# Side-chain swaps in a nanobody against methionine--tRNA ligase

The target is methionine--tRNA ligase from Bacillota.

Target sequence: MNEDIKIEPISEEFVDFETFSKSDFRVVKIKDCVAVPKSTKLLQFTLDDGTENERTILSGIHAYYEPEDLIGKNVIAILNLPPRKMMGIDSCGMLLSAVYNVGEEEKLHLMIVDENIPAGAKLY

Starting nanobody, numbered sequentially along the chain: ELQLVESGGGLVQAGGSLTVSCAASGRDFSKYNLGWSRQAPGKERELVAGINVVSVAKYADSVKGRFTISRDNAKNTLYLQMNSLKPEDTAMYYCAAQFAFEVLKAFRELVDYWGQGTQVTVSG

Computed backbone of the complex, before any changes:
């Protein structure tokens, strides 16, 4: 293992189950992914969240992924964050990633999960 | 809401040193990626230095080797030590915070909170 790996310490504060359970984490399927015009960092995701409506989430992970490599993947999202306007587009949730550093370099891995899980399946 | 207040700006001779500080209140500072940006008259605001939640720093090429960013999460304070100052470092210096779920590479596009700024003027 590289000696330069830096990982955020586990929180010493407990969260109670009631608070934790307010967050709605789901498996979602990436239906489409495009780079956001005039941004070098943002990808715009069109997601199947298990409903009849498409969901839009923006994420600053373009440095780590090309859009074509993500289409069709199942990923994990929190779906009940208030919408956040990013480059004029409403982003409705957040895709979960694991982040750490090697020296000065940030590393990011999107939480890609089993392709057989139906979109909208809830995490506990 | 996170509130950011810069201090420590002033007039300094070329070749001199200055430390600017940013005090935060309202929320836990430790959950944010932090940074300093600057804006000279007639120029766009530019990121000078960023530091993530595990204290890994990145710098603009124009300041590498001269400026040092640091954070003290216990005091909710961000610092920028500026050495070997040049007249072109003259600018309003702004403290910035980005939710840590944003990667540092997207910092300029996704800043969540800005301070009001502190003026640094380098003469001679």

The structures and binding effects described here come from computation, not measurement.

## F101Y and E102D

What do two conservative swaps in the binder's CDR3 loop do? The variant is predicted to bind worse than the starting design, which remains the baseline.

Binder Phe101 rests against target Met94, and binder Glu102 forms a salt bridge with target Arg84. The variant cannot be placed reliably, but an added hydroxyl may suit the methionine poorly, and a shorter acid may struggle to reach the arginine.

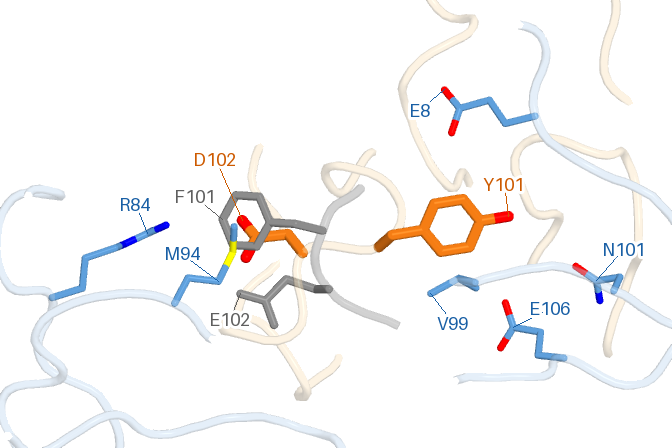
F101Y and E102D near target Arg84 and Met94, with old side chains gray, new ones orange and target residues blue. Throughout, dashed lines are the polar contacts of just the one model drawn; the text goes by what most predictions agree on, which may be fewer bonds.

## F101M and E109G

How does methionine at 101 fare alongside glycine at 109? Predicted binding is weaker.

Binder Glu109 hydrogen-bonds to target Ser39 and lies against target Lys41. Glycine removes that side chain, while methionine replaces a rigid ring with a flexible chain. Either could be costly, though the resulting pose is uncertain.

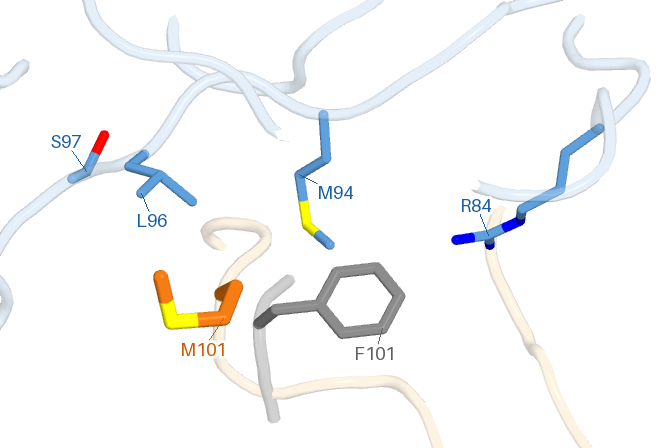
F101M beside target Arg84 and Met94.

## A106G and L110K

What follows from glycine at 106 and lysine at 110? These swaps are expected to reduce affinity.

Binder Ala106 touches target Lys41, and binder Leu110 sits against target Leu42 and Met86. No dependable pose emerges. Plausibly, a charge suits that greasy patch poorly, or glycine loosens the loop.

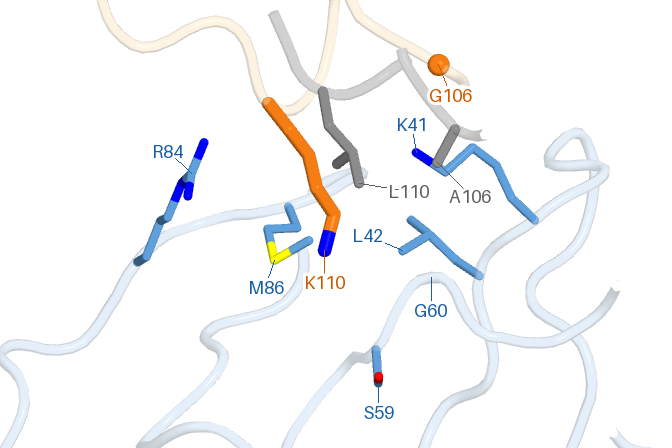
A106G and L110K with target Lys41, Leu42 and Met86.

## V53K and L104K

What if lysines enter both CDR2 and CDR3? By the model, this design is less likely to bind.

Binder Val53 contacts target Glu8, and the backbone of binder Leu104 hydrogen-bonds to target Glu106. Nearby acids apparently are not enough to favor this pair of lysines, whose own contacts remain unresolved.

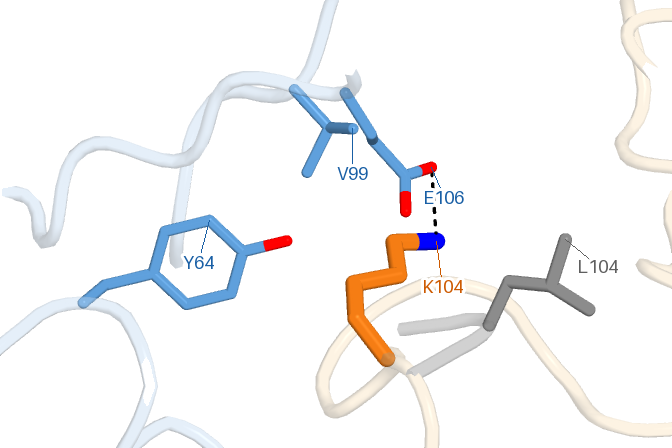
L104K near target Tyr64, Val99 and Glu106.

## V56W and A57Y

How does CDR2 respond to two aromatic side chains? The result is expected to be a weaker binder, so the starting design is still the baseline.

Binder Val56 fits against target Lys6, Asn101 and Glu104, while binder Ala57 has no lasting contact. The rings may be too bulky, although there is no trustworthy pose to confirm it.

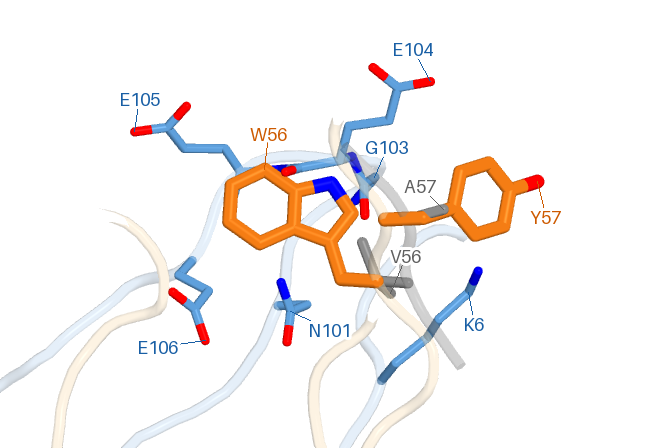
V56W and A57Y laid onto the earlier pose, near target Lys6, Asn101 and Glu104.

## V103P and K105I

What happens with proline at 103 and isoleucine at 105? This design is predicted to bind far better and becomes the baseline.

Binder Pro103 keeps the valine's contacts with target Tyr64 and Leu108 and adds target Gly60. Binder Ile105 gives up a backbone hydrogen bond to target Lys41 but touches target Ala63 as well as Tyr64. Elsewhere, binder Asn52 gains a hydrogen bond to target Glu106, and binder Lys58 gains one to the backbone of target Glu104.

Proline may stiffen the loop while isoleucine covers a nonpolar part of the target helix. This step cannot separate their contributions.

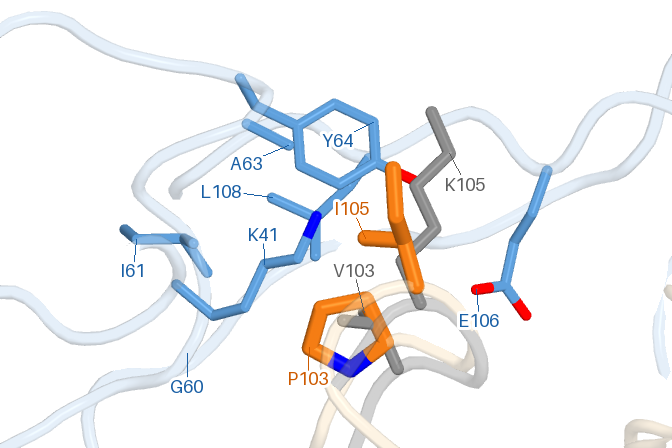
V103P and K105I with target Gly60, Ala63, Tyr64 and Leu108.

## D28T and A100R

What comes of threonine in CDR1 and arginine in CDR3? The pair is expected to enhance affinity, and both swaps carry forward.

Binder position 28 makes no steady contact before or after. Unlike the alanine, binder Arg100 reaches target Leu81 and Arg84 and hydrogen-bonds to the backbone of target Pro82. This may outweigh placing two positive charges together and losing the salt bridge from binder Glu102. Meanwhile, binder Phe101 moves from target Met94 and Arg84 to target Val99 and Leu108.

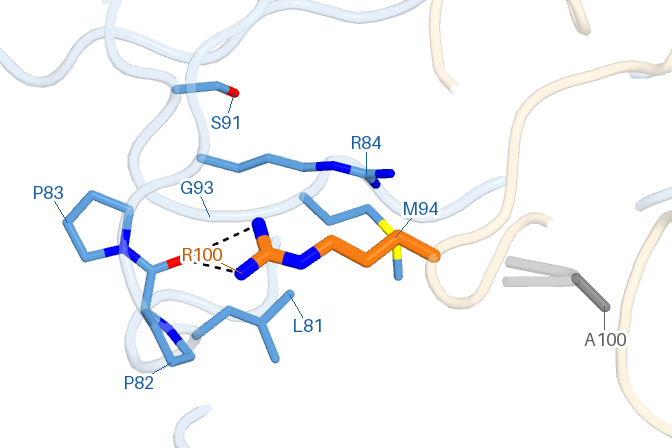
A100R near target Leu81, Pro82 and Arg84, with the old binder laid onto the new pose.

## R100A and I105A

What does trimming positions 100 and 105 to alanine do? Predicted binding is much weaker than for the baseline.

Binder Ala100 loses the arginine's contacts. Binder Ala105 makes backbone hydrogen bonds to target Lys41 and Glu106 but no longer covers target Ala63. Those bonds seem unable to make up for the lost side-chain packing.

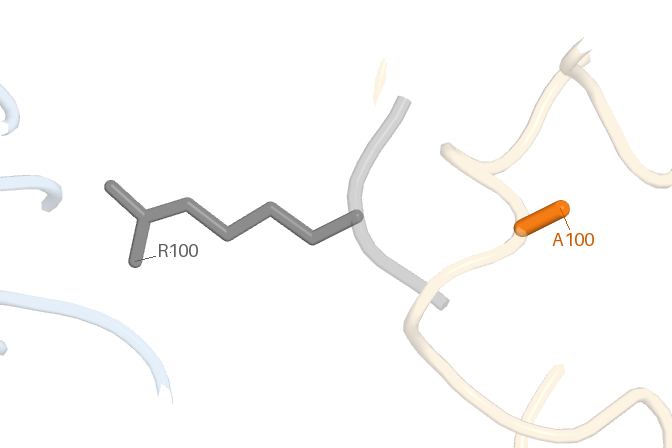
R100A, with the old binder laid onto the new pose and no target residue close enough to draw.

## A106Y and D112T

How do tyrosine at 106 and threonine at 112 fare? The model finds this variant far less likely to bind.

Binder Ala106 touches target Lys41 and Gly60, whereas tyrosine keeps only Lys41. Threonine removes the salt bridge from binder Asp112 to target Arg84. The pose shifts, and binder Arg100 loses its packing and hydrogen bond, perhaps because the ring cannot fit where alanine does.

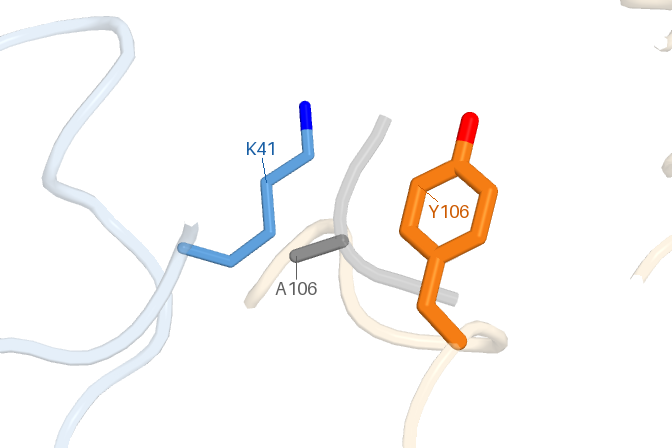
A106Y beside target Lys41, with the old binder laid onto the new pose.

## N52Y, R100Y and E109V

What about tyrosines at 52 and 100, with valine at 109? Together they are expected to reduce affinity sharply.

The swaps remove side chains that hydrogen-bond to target Asn101, Glu106 and Pro82, plus the glutamate lying against target Lys41. Losing those polar partners may matter, but the new pose is too uncertain to single out a cause.

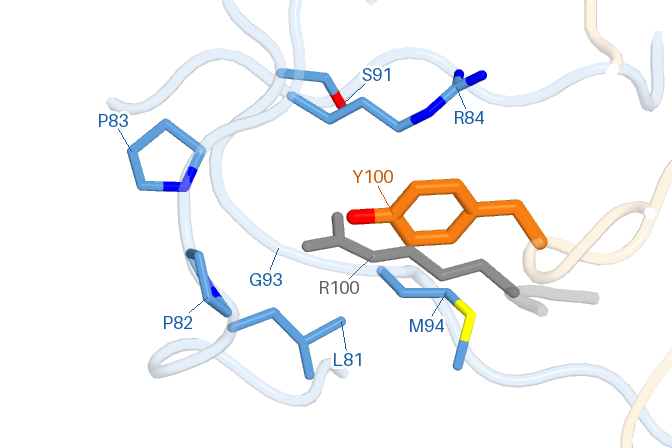
R100Y near target Leu81, Pro82 and Arg84.

## F99D, R100L and R108L

What happens when CDR3 gains an aspartate and trades two arginines for leucines? Predicted binding is stronger, and all three swaps enter the baseline.

Binder Leu100 still contacts target Leu81 and Arg84, without the arginine's hydrogen bond or its like charge. Binder Asp99 just grazes target Arg84, where the phenylalanine had no steady contact, and binder position 108 has none before or after. The salt bridge to target Arg84 passes from binder Asp112 to Glu102. A less positive loop plausibly suits that arginine.

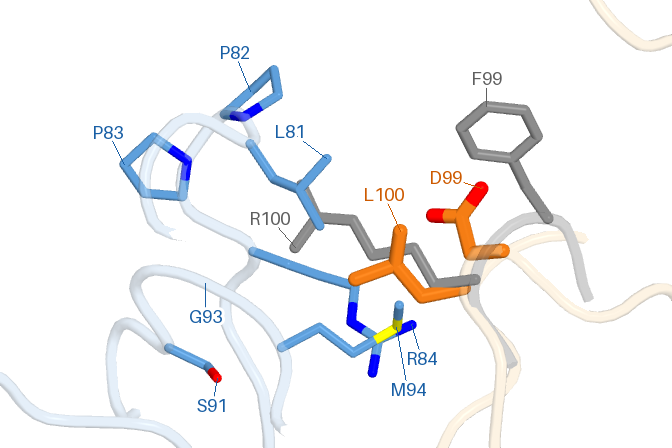
F99D and R100L with target Leu81 and Arg84.

## D99L and F101V

What do leucine at 99 and valine at 101 bring? This variant is expected to be a much weaker binder.

Binder Phe101 spans target Val99 and Leu108, while valine only brushes target Val99. Binder Leu99 makes no stable contact, and target Arg84 loses its packing with binder Leu100 and its salt bridge with binder Glu102. Both the missing ring and the missing acid could contribute.

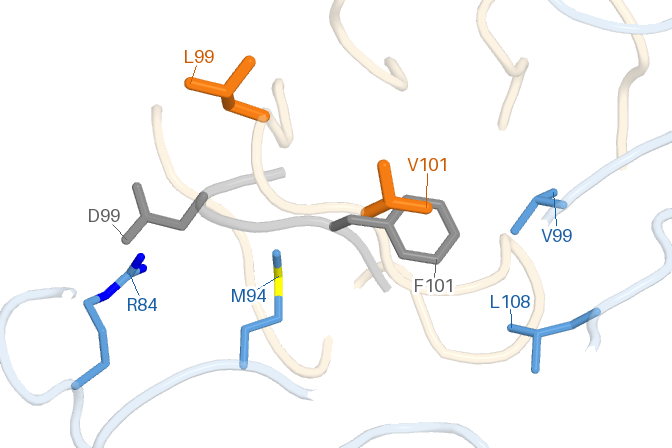
D99L and F101V near target Arg84, Val99 and Leu108.

## N52Q, V53N and V56Y

How does a triple swap in CDR2 turn out? It is predicted to bind far worse.

Binder Gln52 keeps the hydrogen bonds to target Asn101 and Glu106. Binder Asn53 adds one to target Glu8, and binder Tyr56 adds one to the backbone of target Glu104, with the earlier packing retained. These contacts do not explain the result.

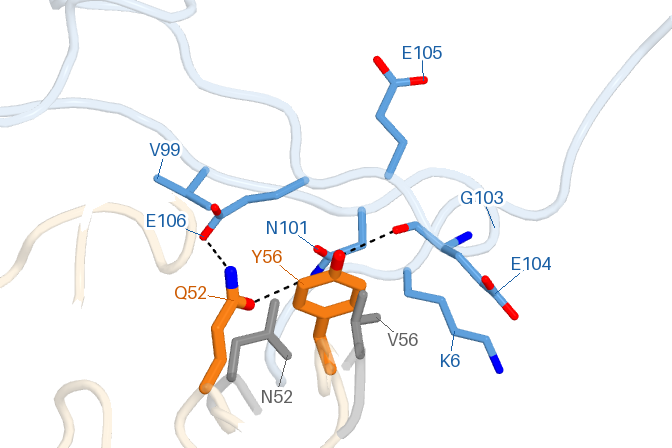
N52Q and V56Y with target Asn101, Glu104 and Glu106.

## N52Q, E102L and D112G

What if glutamine at 52 accompanies the removal of two CDR3 acids? Expected affinity falls steeply.

Binder Glu102 hydrogen-bonds to the backbone of target Gly60 and pairs with target Arg84, whereas leucine scarcely reaches Gly60. Binder position 112 stays marginal, and Gln52 keeps its target partners. Binder Asp99 takes over the salt bridge, apparently without making up the loss. Removing Glu102 is a plausible cause, but N52Q also appears in the previous step and may share the blame.

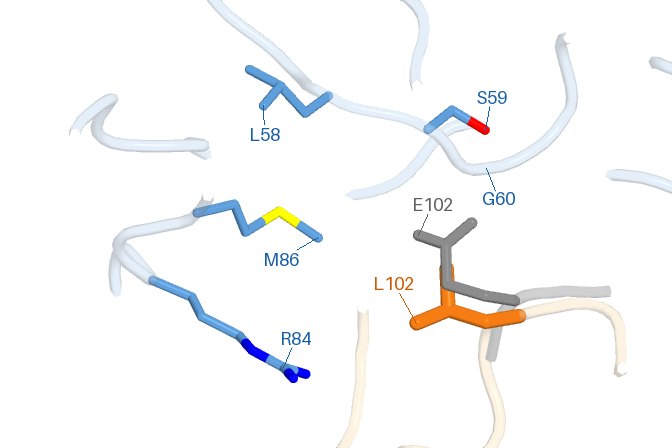
E102L beside target Gly60 and Arg84.

## N52S and P103A

What results from smaller residues at 52 and 103? By the model, binding becomes much less likely, and the baseline stands.

Binder Pro103 nestles among target Gly60, Ile61, Tyr64 and Leu108. Alanine offers less surface and rigidity, and serine may be too short to bridge target Asn101 and Glu106. Without a reliable pose, both explanations are tentative.

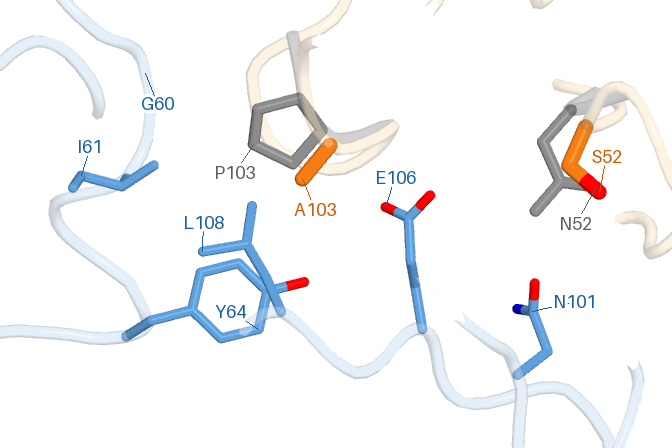
N52S and P103A with target Gly60, Tyr64, Asn101 and Glu106.

## The design with D28T, F99D, A100L, V103P, K105I and R108L

The best design combines these six swaps and is predicted to bind far better than the start, with a confidently modelled interface.

Final sequence: ELQLVESGGGLVQAGGSLTVSCAASGRTFSKYNLGWSRQAPGKERELVAGINVVSVAKYADSVKGRFTISRDNAKNTLYLQMNSLKPEDTAMYYCAAQDLFEPLIAFLELVDYWGQGTQVTVSG

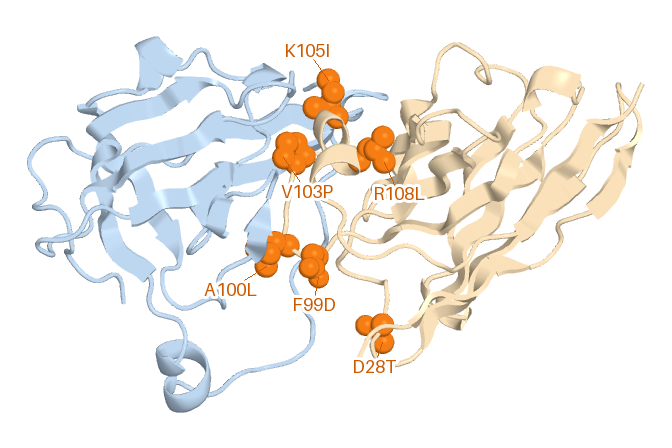
The whole final complex, with the target pale blue, the binder pale orange and side chains that differ from the start as orange spheres.

## What this target wants from a binder

The predictions favor an interface carried mainly by CDR3, although every step changes several residues, so individual preferences are inferred. Proline at binder 103 and isoleucine at 105 suit the target surface from Gly60 to Tyr64. Phenylalanine at binder 101 covers target Val99 and Leu108. A small alanine at binder 106 and glutamate at 109 lie against target Lys41, and leucine at binder 110 meets target Leu42.

Around target Arg84, the model prefers a less positive loop, with leucine at binder 100 for packing and glutamate at 102 for a salt bridge. In CDR2, it favors keeping Asn52 for hydrogen bonds to target Asn101 and Glu106, along with compact valines at binder 53 and 56. Binder Thr28 and Leu108 carry forward without a demonstrated role.

The predictions disfavor combinations that put bulky rings at binder 52, 56 or 106, place lysines at 53, 104 or 110, or shrink the side chains at 101, 103 or 105. Extra hydrogen bonds alone do not ensure stronger predicted binding.